The target, a cupin type-2 domain-containing protein from the Parcubacteria group: MENKEKIKQRMLREGFSIISEYDDPPNEVFPDHDHPGDQLLIIVRGSIEVTVSGKTSILKPRDEIFFPAKVVHKAKIGPEGCLYIDGERPAAQE

The starting design, a 63-residue minibinder: NKEEMIALVRELIPAVREEGMSPFEAMDILLEEFPDYPFGVIKRVKKAIKDGKSEEEIIEIIN

A model of the two together, with the target as the first chain:
């Protein structure tokens, strides 16, 4: 299991300015949504199901997923619950 | 607008902590009332309500 503090330090180095730790209960649902900035999720314990562009993935400890700004996704917390780190950063400006 | 969201959050805090509303139900109410508000803010508010943060700390997330 990767150290939570090490994960947060990596996110800071990669420009994620809003870093949160979540320990969510089993089977809870995040409906389809997007973010104005980029989002990185890194799983520490349990599992989370993520659906992006019709493709569903189950993420387990050490797995990660990156959502670029404005990419719509949904999620469901696995049957064991899920402890994960959520980083958000501003979208790249052009 | 921020003032309307703050007012709703003030009502949701006791709903979750004293009246048995789940944090995810509070999140769903916020999403329905403020569909254009950044999702990350709403998710962080839900977490702060669940975690027992003060009203002032929670409002700071919105600001």

The site combined target strands and loops, with aromatic Y22 and F30 among acidic residues such as D24, E28 and E88. The binder met it with its second and third helices. Nothing here was measured: structures and binding effects alike are computed predictions. Each round began from the parent sequence, the best design so far, and its substitutions were kept only if the variant came out ahead.

Round 1 made M27F, L31M and K47E. M27 had rested on target F30, L31 on target P31, and K47 on target E21 and Y22, with a hydrogen bond to the E21 backbone. The variant was a poorer predicted binder. It had no reliable pose, though a glutamate beside target E21 would plausibly be repelled.

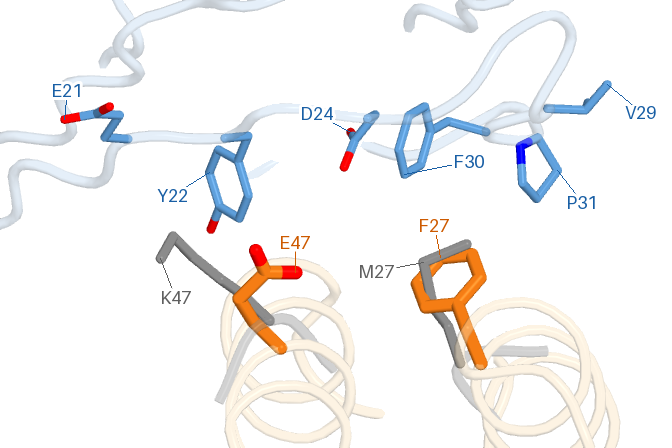
K47E and M27F near target E21, Y22 and F30, with old side chains gray, new ones orange and target residues blue. Here and below, any dashes link polar atoms that lie close in one sampled model; the description keeps to bonds found in a majority of the models.

Round 2 combined F24H, G40R and K43I. F24 had lain against target D24, P25, E28 and F30, while G40 grazed target H35 and E88. K43 had touched target Y22 and F30, hydrogen-bonding to Y84 and pairing with D86. This was a far poorer predicted binder, with no dependable placement. Arginine may have been too bulky for the glycine's place.

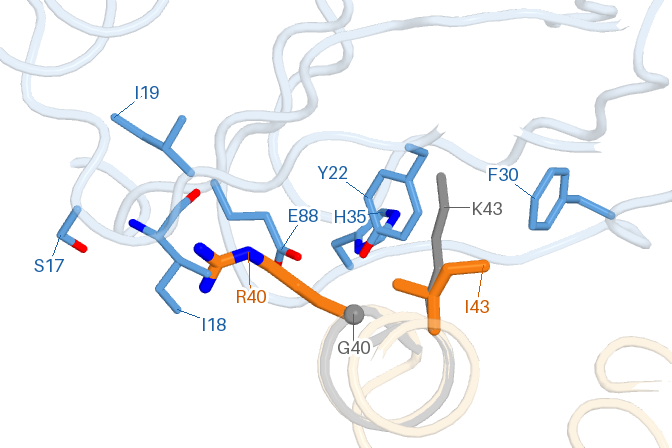
K43I and G40R, overlaid on the parent pose, near target Y22, F30, H35 and E88.

Round 3 tried F24Q and L31M, at the second helix's contacts with target F30 and P31. The result was a poorer predicted binder. Its position was uncertain, but glutamine may have missed the packing a flat ring provides.

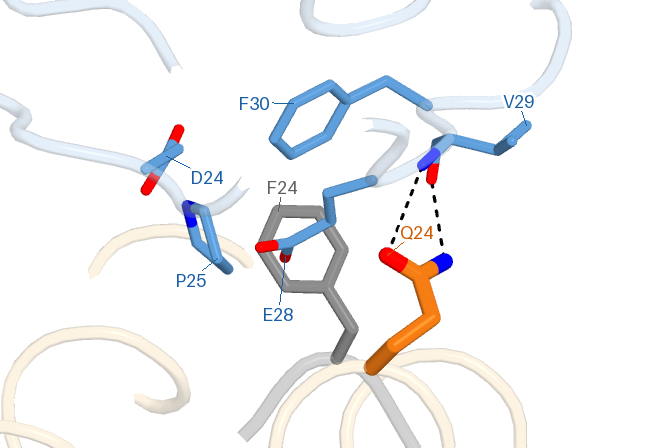
F24Q beside target D24, P25, E28 and F30.

In round 4, M27D and R44K replaced the methionine on target F30 and the arginine on target I18. They gave a much poorer predicted binder, without a settled pose. A short, charged aspartate probably makes a bad partner for a phenyl ring.

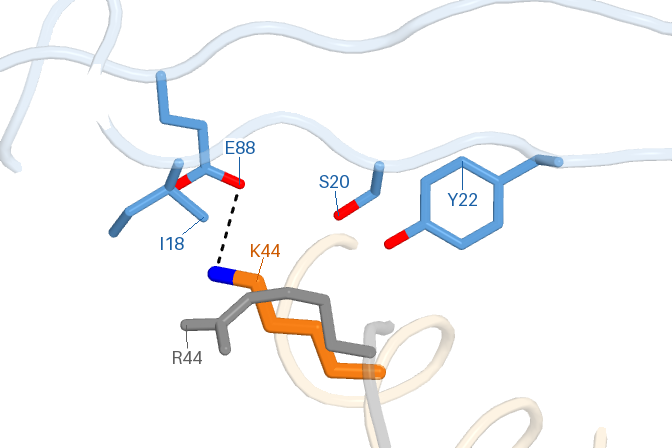
R44K near target I18, S20, Y22 and E88.

Round 5 introduced F24L, G40Y and K46L, changing the ring on target F30, the glycine near target H35 and the lysine paired with target D24. This was a far poorer predicted binder. No contacts could be trusted, although leucine cannot form that salt bridge.

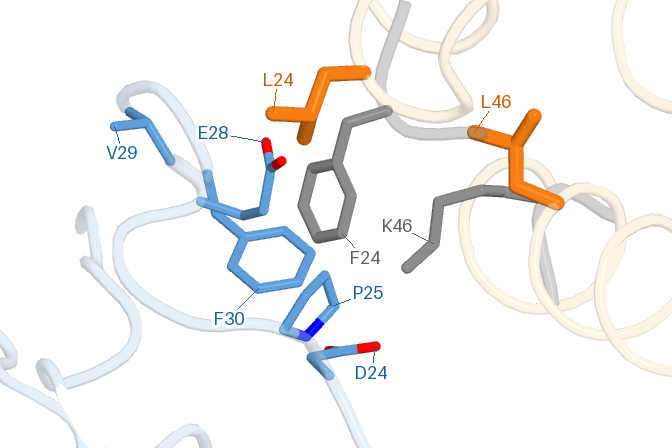
F24L and K46L, overlaid on the parent pose, with target D24, E28 and F30.

Round 6 brought F24S, F39Y and K47R. Both phenylalanines had touched target F30, F39 also meeting target H33 and H35, while K47 held the target E21 backbone. A much poorer predicted binder resulted, with no clear docking. Removing one ring and adding a hydroxyl to the other may have disturbed the aromatic cluster.

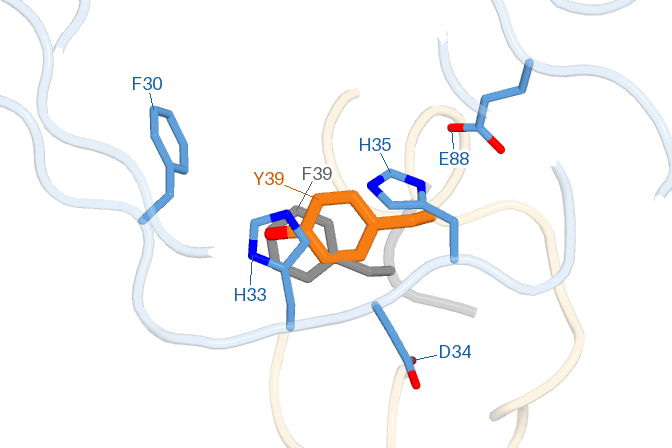
F39Y among target F30, H33 and H35.

Round 7 paired F39L with K43Y, replacing the ring against target H33 and H35 and the lysine reaching target Y84 and D86. The pair made a far poorer predicted binder. Without a credible pose, I can only suggest that leucine underfilled one space or tyrosine crowded the other.

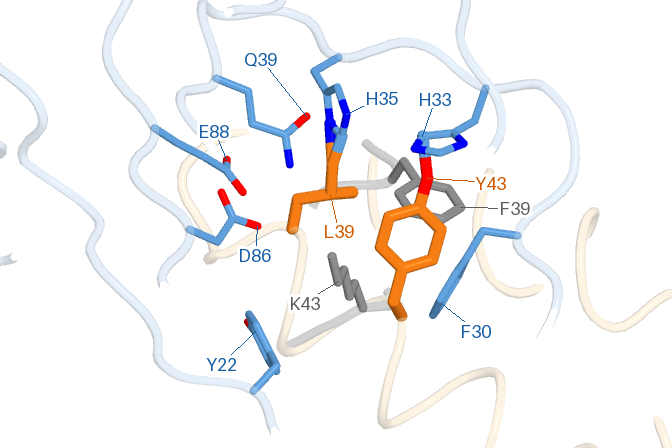
K43Y and F39L with target Y22, F30, H33 and H35.

Round 8 made F24Y and R44V, where the old residues touched target F30 and I18, respectively. The variant was a much poorer predicted binder and could not be placed reliably. Valine's short reach and weak helix preference may have contributed.

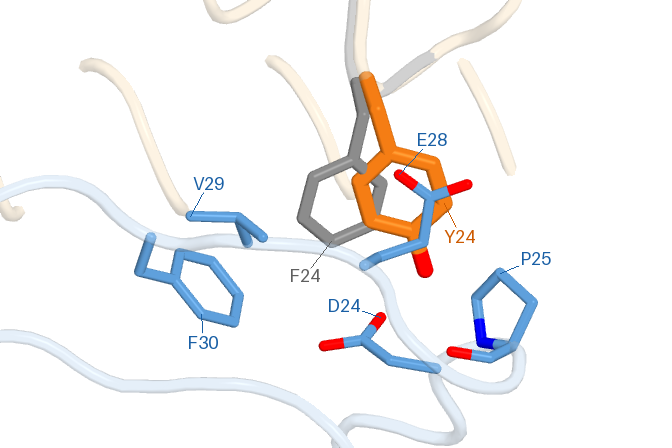
F24Y, overlaid on the parent pose, beside target D24, E28 and F30.

Round 9 joined F24S to K43E, altering the ring on target F30 and the lysine paired with target D86. It yielded a far poorer predicted binder. The pose was unresolved, but reversing a charge beside that aspartate is a likely liability.

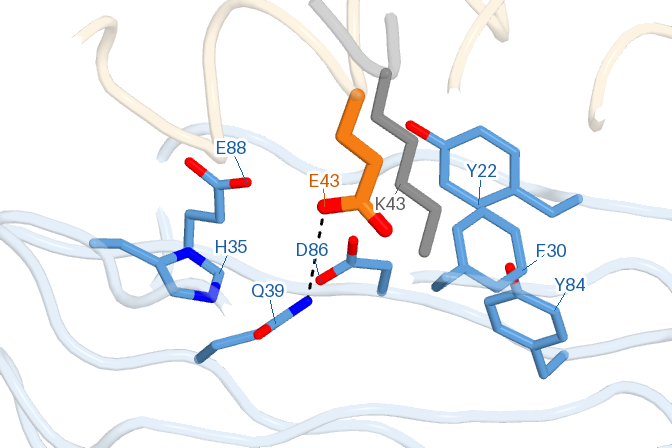
K43E near target Y22, Y84, D86 and E88.

Round 10 tried F24W, R44F and K50L. The first two positions had touched target F30 and I18, and K50 had hydrogen-bonded to the target D23 backbone. This was a much poorer predicted binder, of uncertain orientation. The new rings may have fitted badly, and leucine's side chain cannot donate that bond.

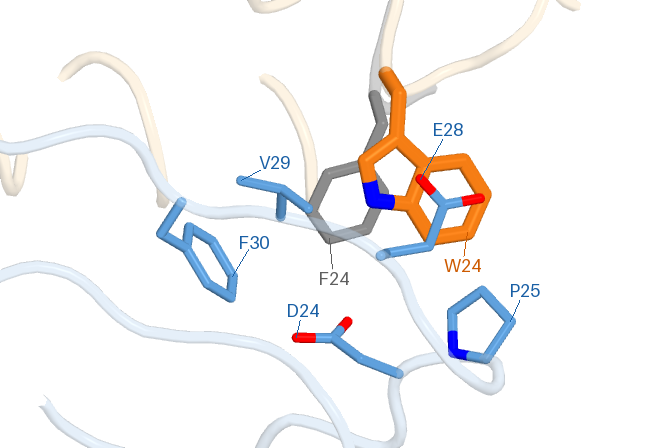
F24W, overlaid on the parent pose, near target P25, E28 and F30.

Round 11 made R44M and K50Q at those same contacts with target I18 and D23. The outcome was a far poorer predicted binder, lacking a trustworthy pose. Losing two positive charges may have mattered against this acidic surface.

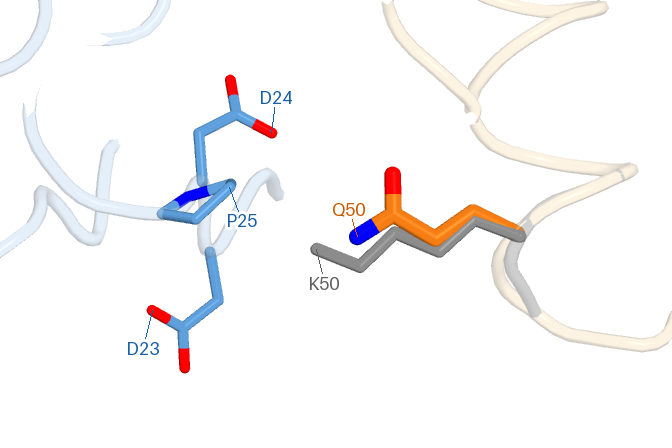
K50Q, overlaid on the parent pose, with target D23, D24 and P25.

In round 12, K43E and R44H replaced the partners of target D86 and I18. They produced a much poorer predicted binder. Its contacts were unresolved, though charge repulsion is again plausible.

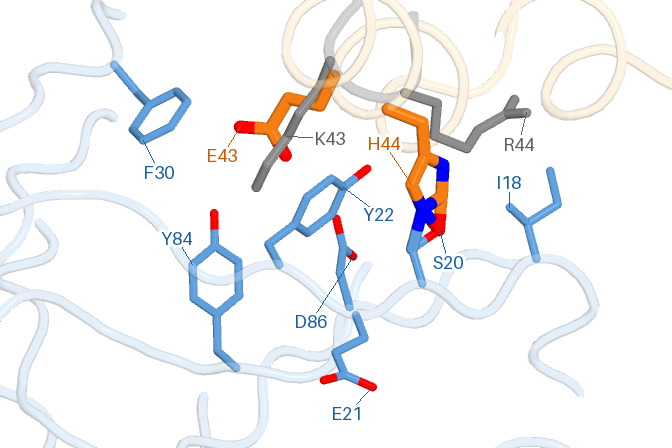
K43E and R44H near target I18, Y22, Y84 and D86.

Round 13 combined F24Y, F39S and K43V, all at residues that had touched target F30. The variant was a poorer predicted binder, with no secure placement. Two smaller side chains probably covered less surface, but the contacts do not explain why the loss was milder than in round 7.

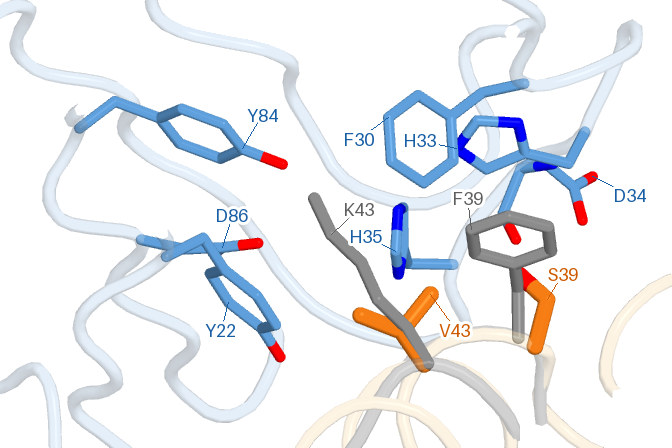
F39S and K43V, overlaid on the parent pose, with target Y22, F30, H33 and H35.

Round 14 paired F24H with K46R, changing the ring against target D24, P25, E28 and F30 and the lysine bridged to target D24. This was a better predicted binder and became the parent sequence. H24 still lay against target E28 and F30, and now hydrogen-bonded to E28 and the V29 backbone. R46 bridged both target D24 and E28 and leaned on F30, although binder K43 lost its salt bridge to target D86. Flat, polar groups seem suited to this mix of acids and an aromatic ring. Neither substitution was tested alone, and F24H had also been in the losing round 2.

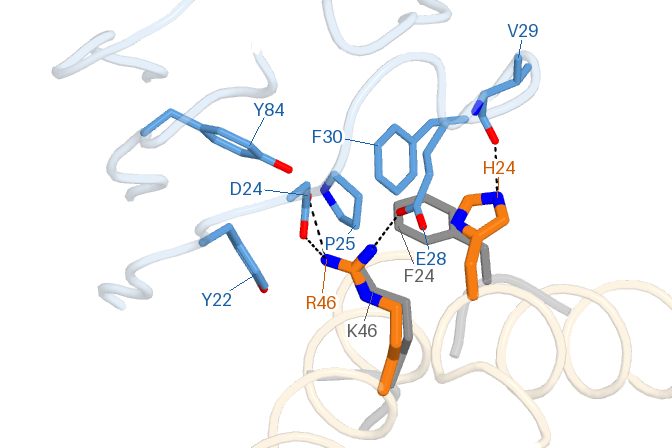
F24H and K46R with target D24, E28, V29 and F30.

Round 15 added L31H, Y37A and K43M. L31 had rested on target P31, the binder's loop residue Y37 had no lasting target contact, and K43 still touched target Y22, F30 and Y84. The variant was a better predicted binder, and all three were carried forward. M43 kept the packing against target Y22 and F30 but gave up the Y84 hydrogen bond. H31 only brushed target P31 and D32, and A37 made no consistent contact. Perhaps a flexible, uncharged chain suited those rings better than a lysine without its salt bridge, but the contacts alone do not explain the gain.

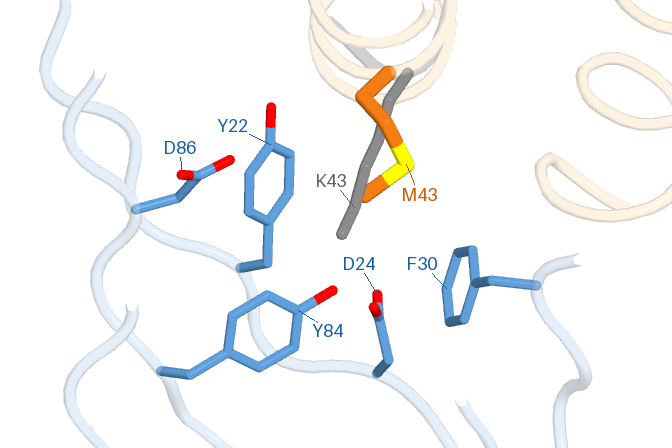
K43M near target Y22, F30, Y84 and D86.

Round 16 made D28L, E32A and P38D. Binder D28 had grazed target V29, binder E32 had no persistent contact, and binder P38 lay on target P36. The result was a better predicted binder and became the parent sequence. L28 and H31 now both packed against target P31, while A32 had no stable contact. D38 stayed on target P36 but sat near the like charge of target E88. Fuller coverage of P31 may have outweighed that repulsion.

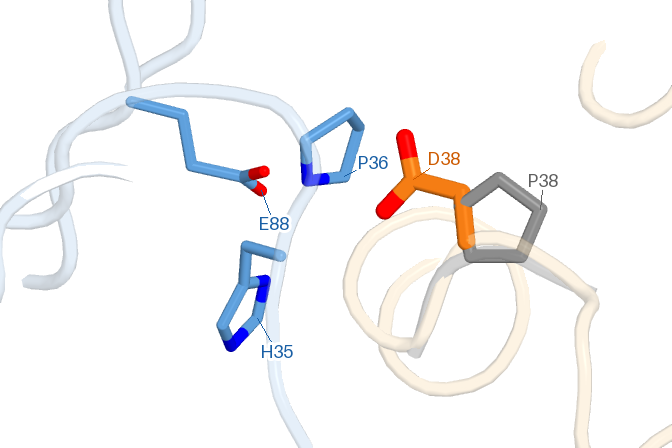
P38D beside target H35, P36 and E88.

The round 16 design was the best overall, a far better predicted binder than the start, with a confidently modelled interface. It carried F24H, D28L, L31H, E32A, Y37A, P38D, K43M and K46R.

Its sequence: NKEEMIALVRELIPAVREEGMSPHEAMLILHAEFPDADFGVIMRVRKAIKDGKSEEEIIEIIN

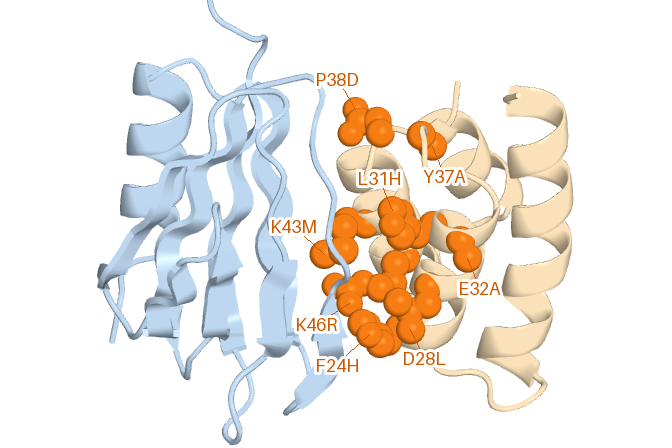
The final complex, with the target pale blue, the binder pale orange and side chains that differ from the start as orange spheres.

The predictions favor a binder that surrounds target F30 and answers the acids nearby. That meant a hydrogen-bonding ring at binder position 24, methionines at 27 and 43, phenylalanine at 39, and arginine at 46 reaching target D24 and E28. Leucine at 28 and histidine at 31 covered target P31. They also favor keeping R44, which ended up against target I18 and paired with target E88, and the lysines at 47 and 50 that held the target backbone. Since substitutions always came in groups, the warnings are tentative: the predictions disfavor acids at binder positions 27, 43 and 47, bulk at 40, and replacing F39 or R44.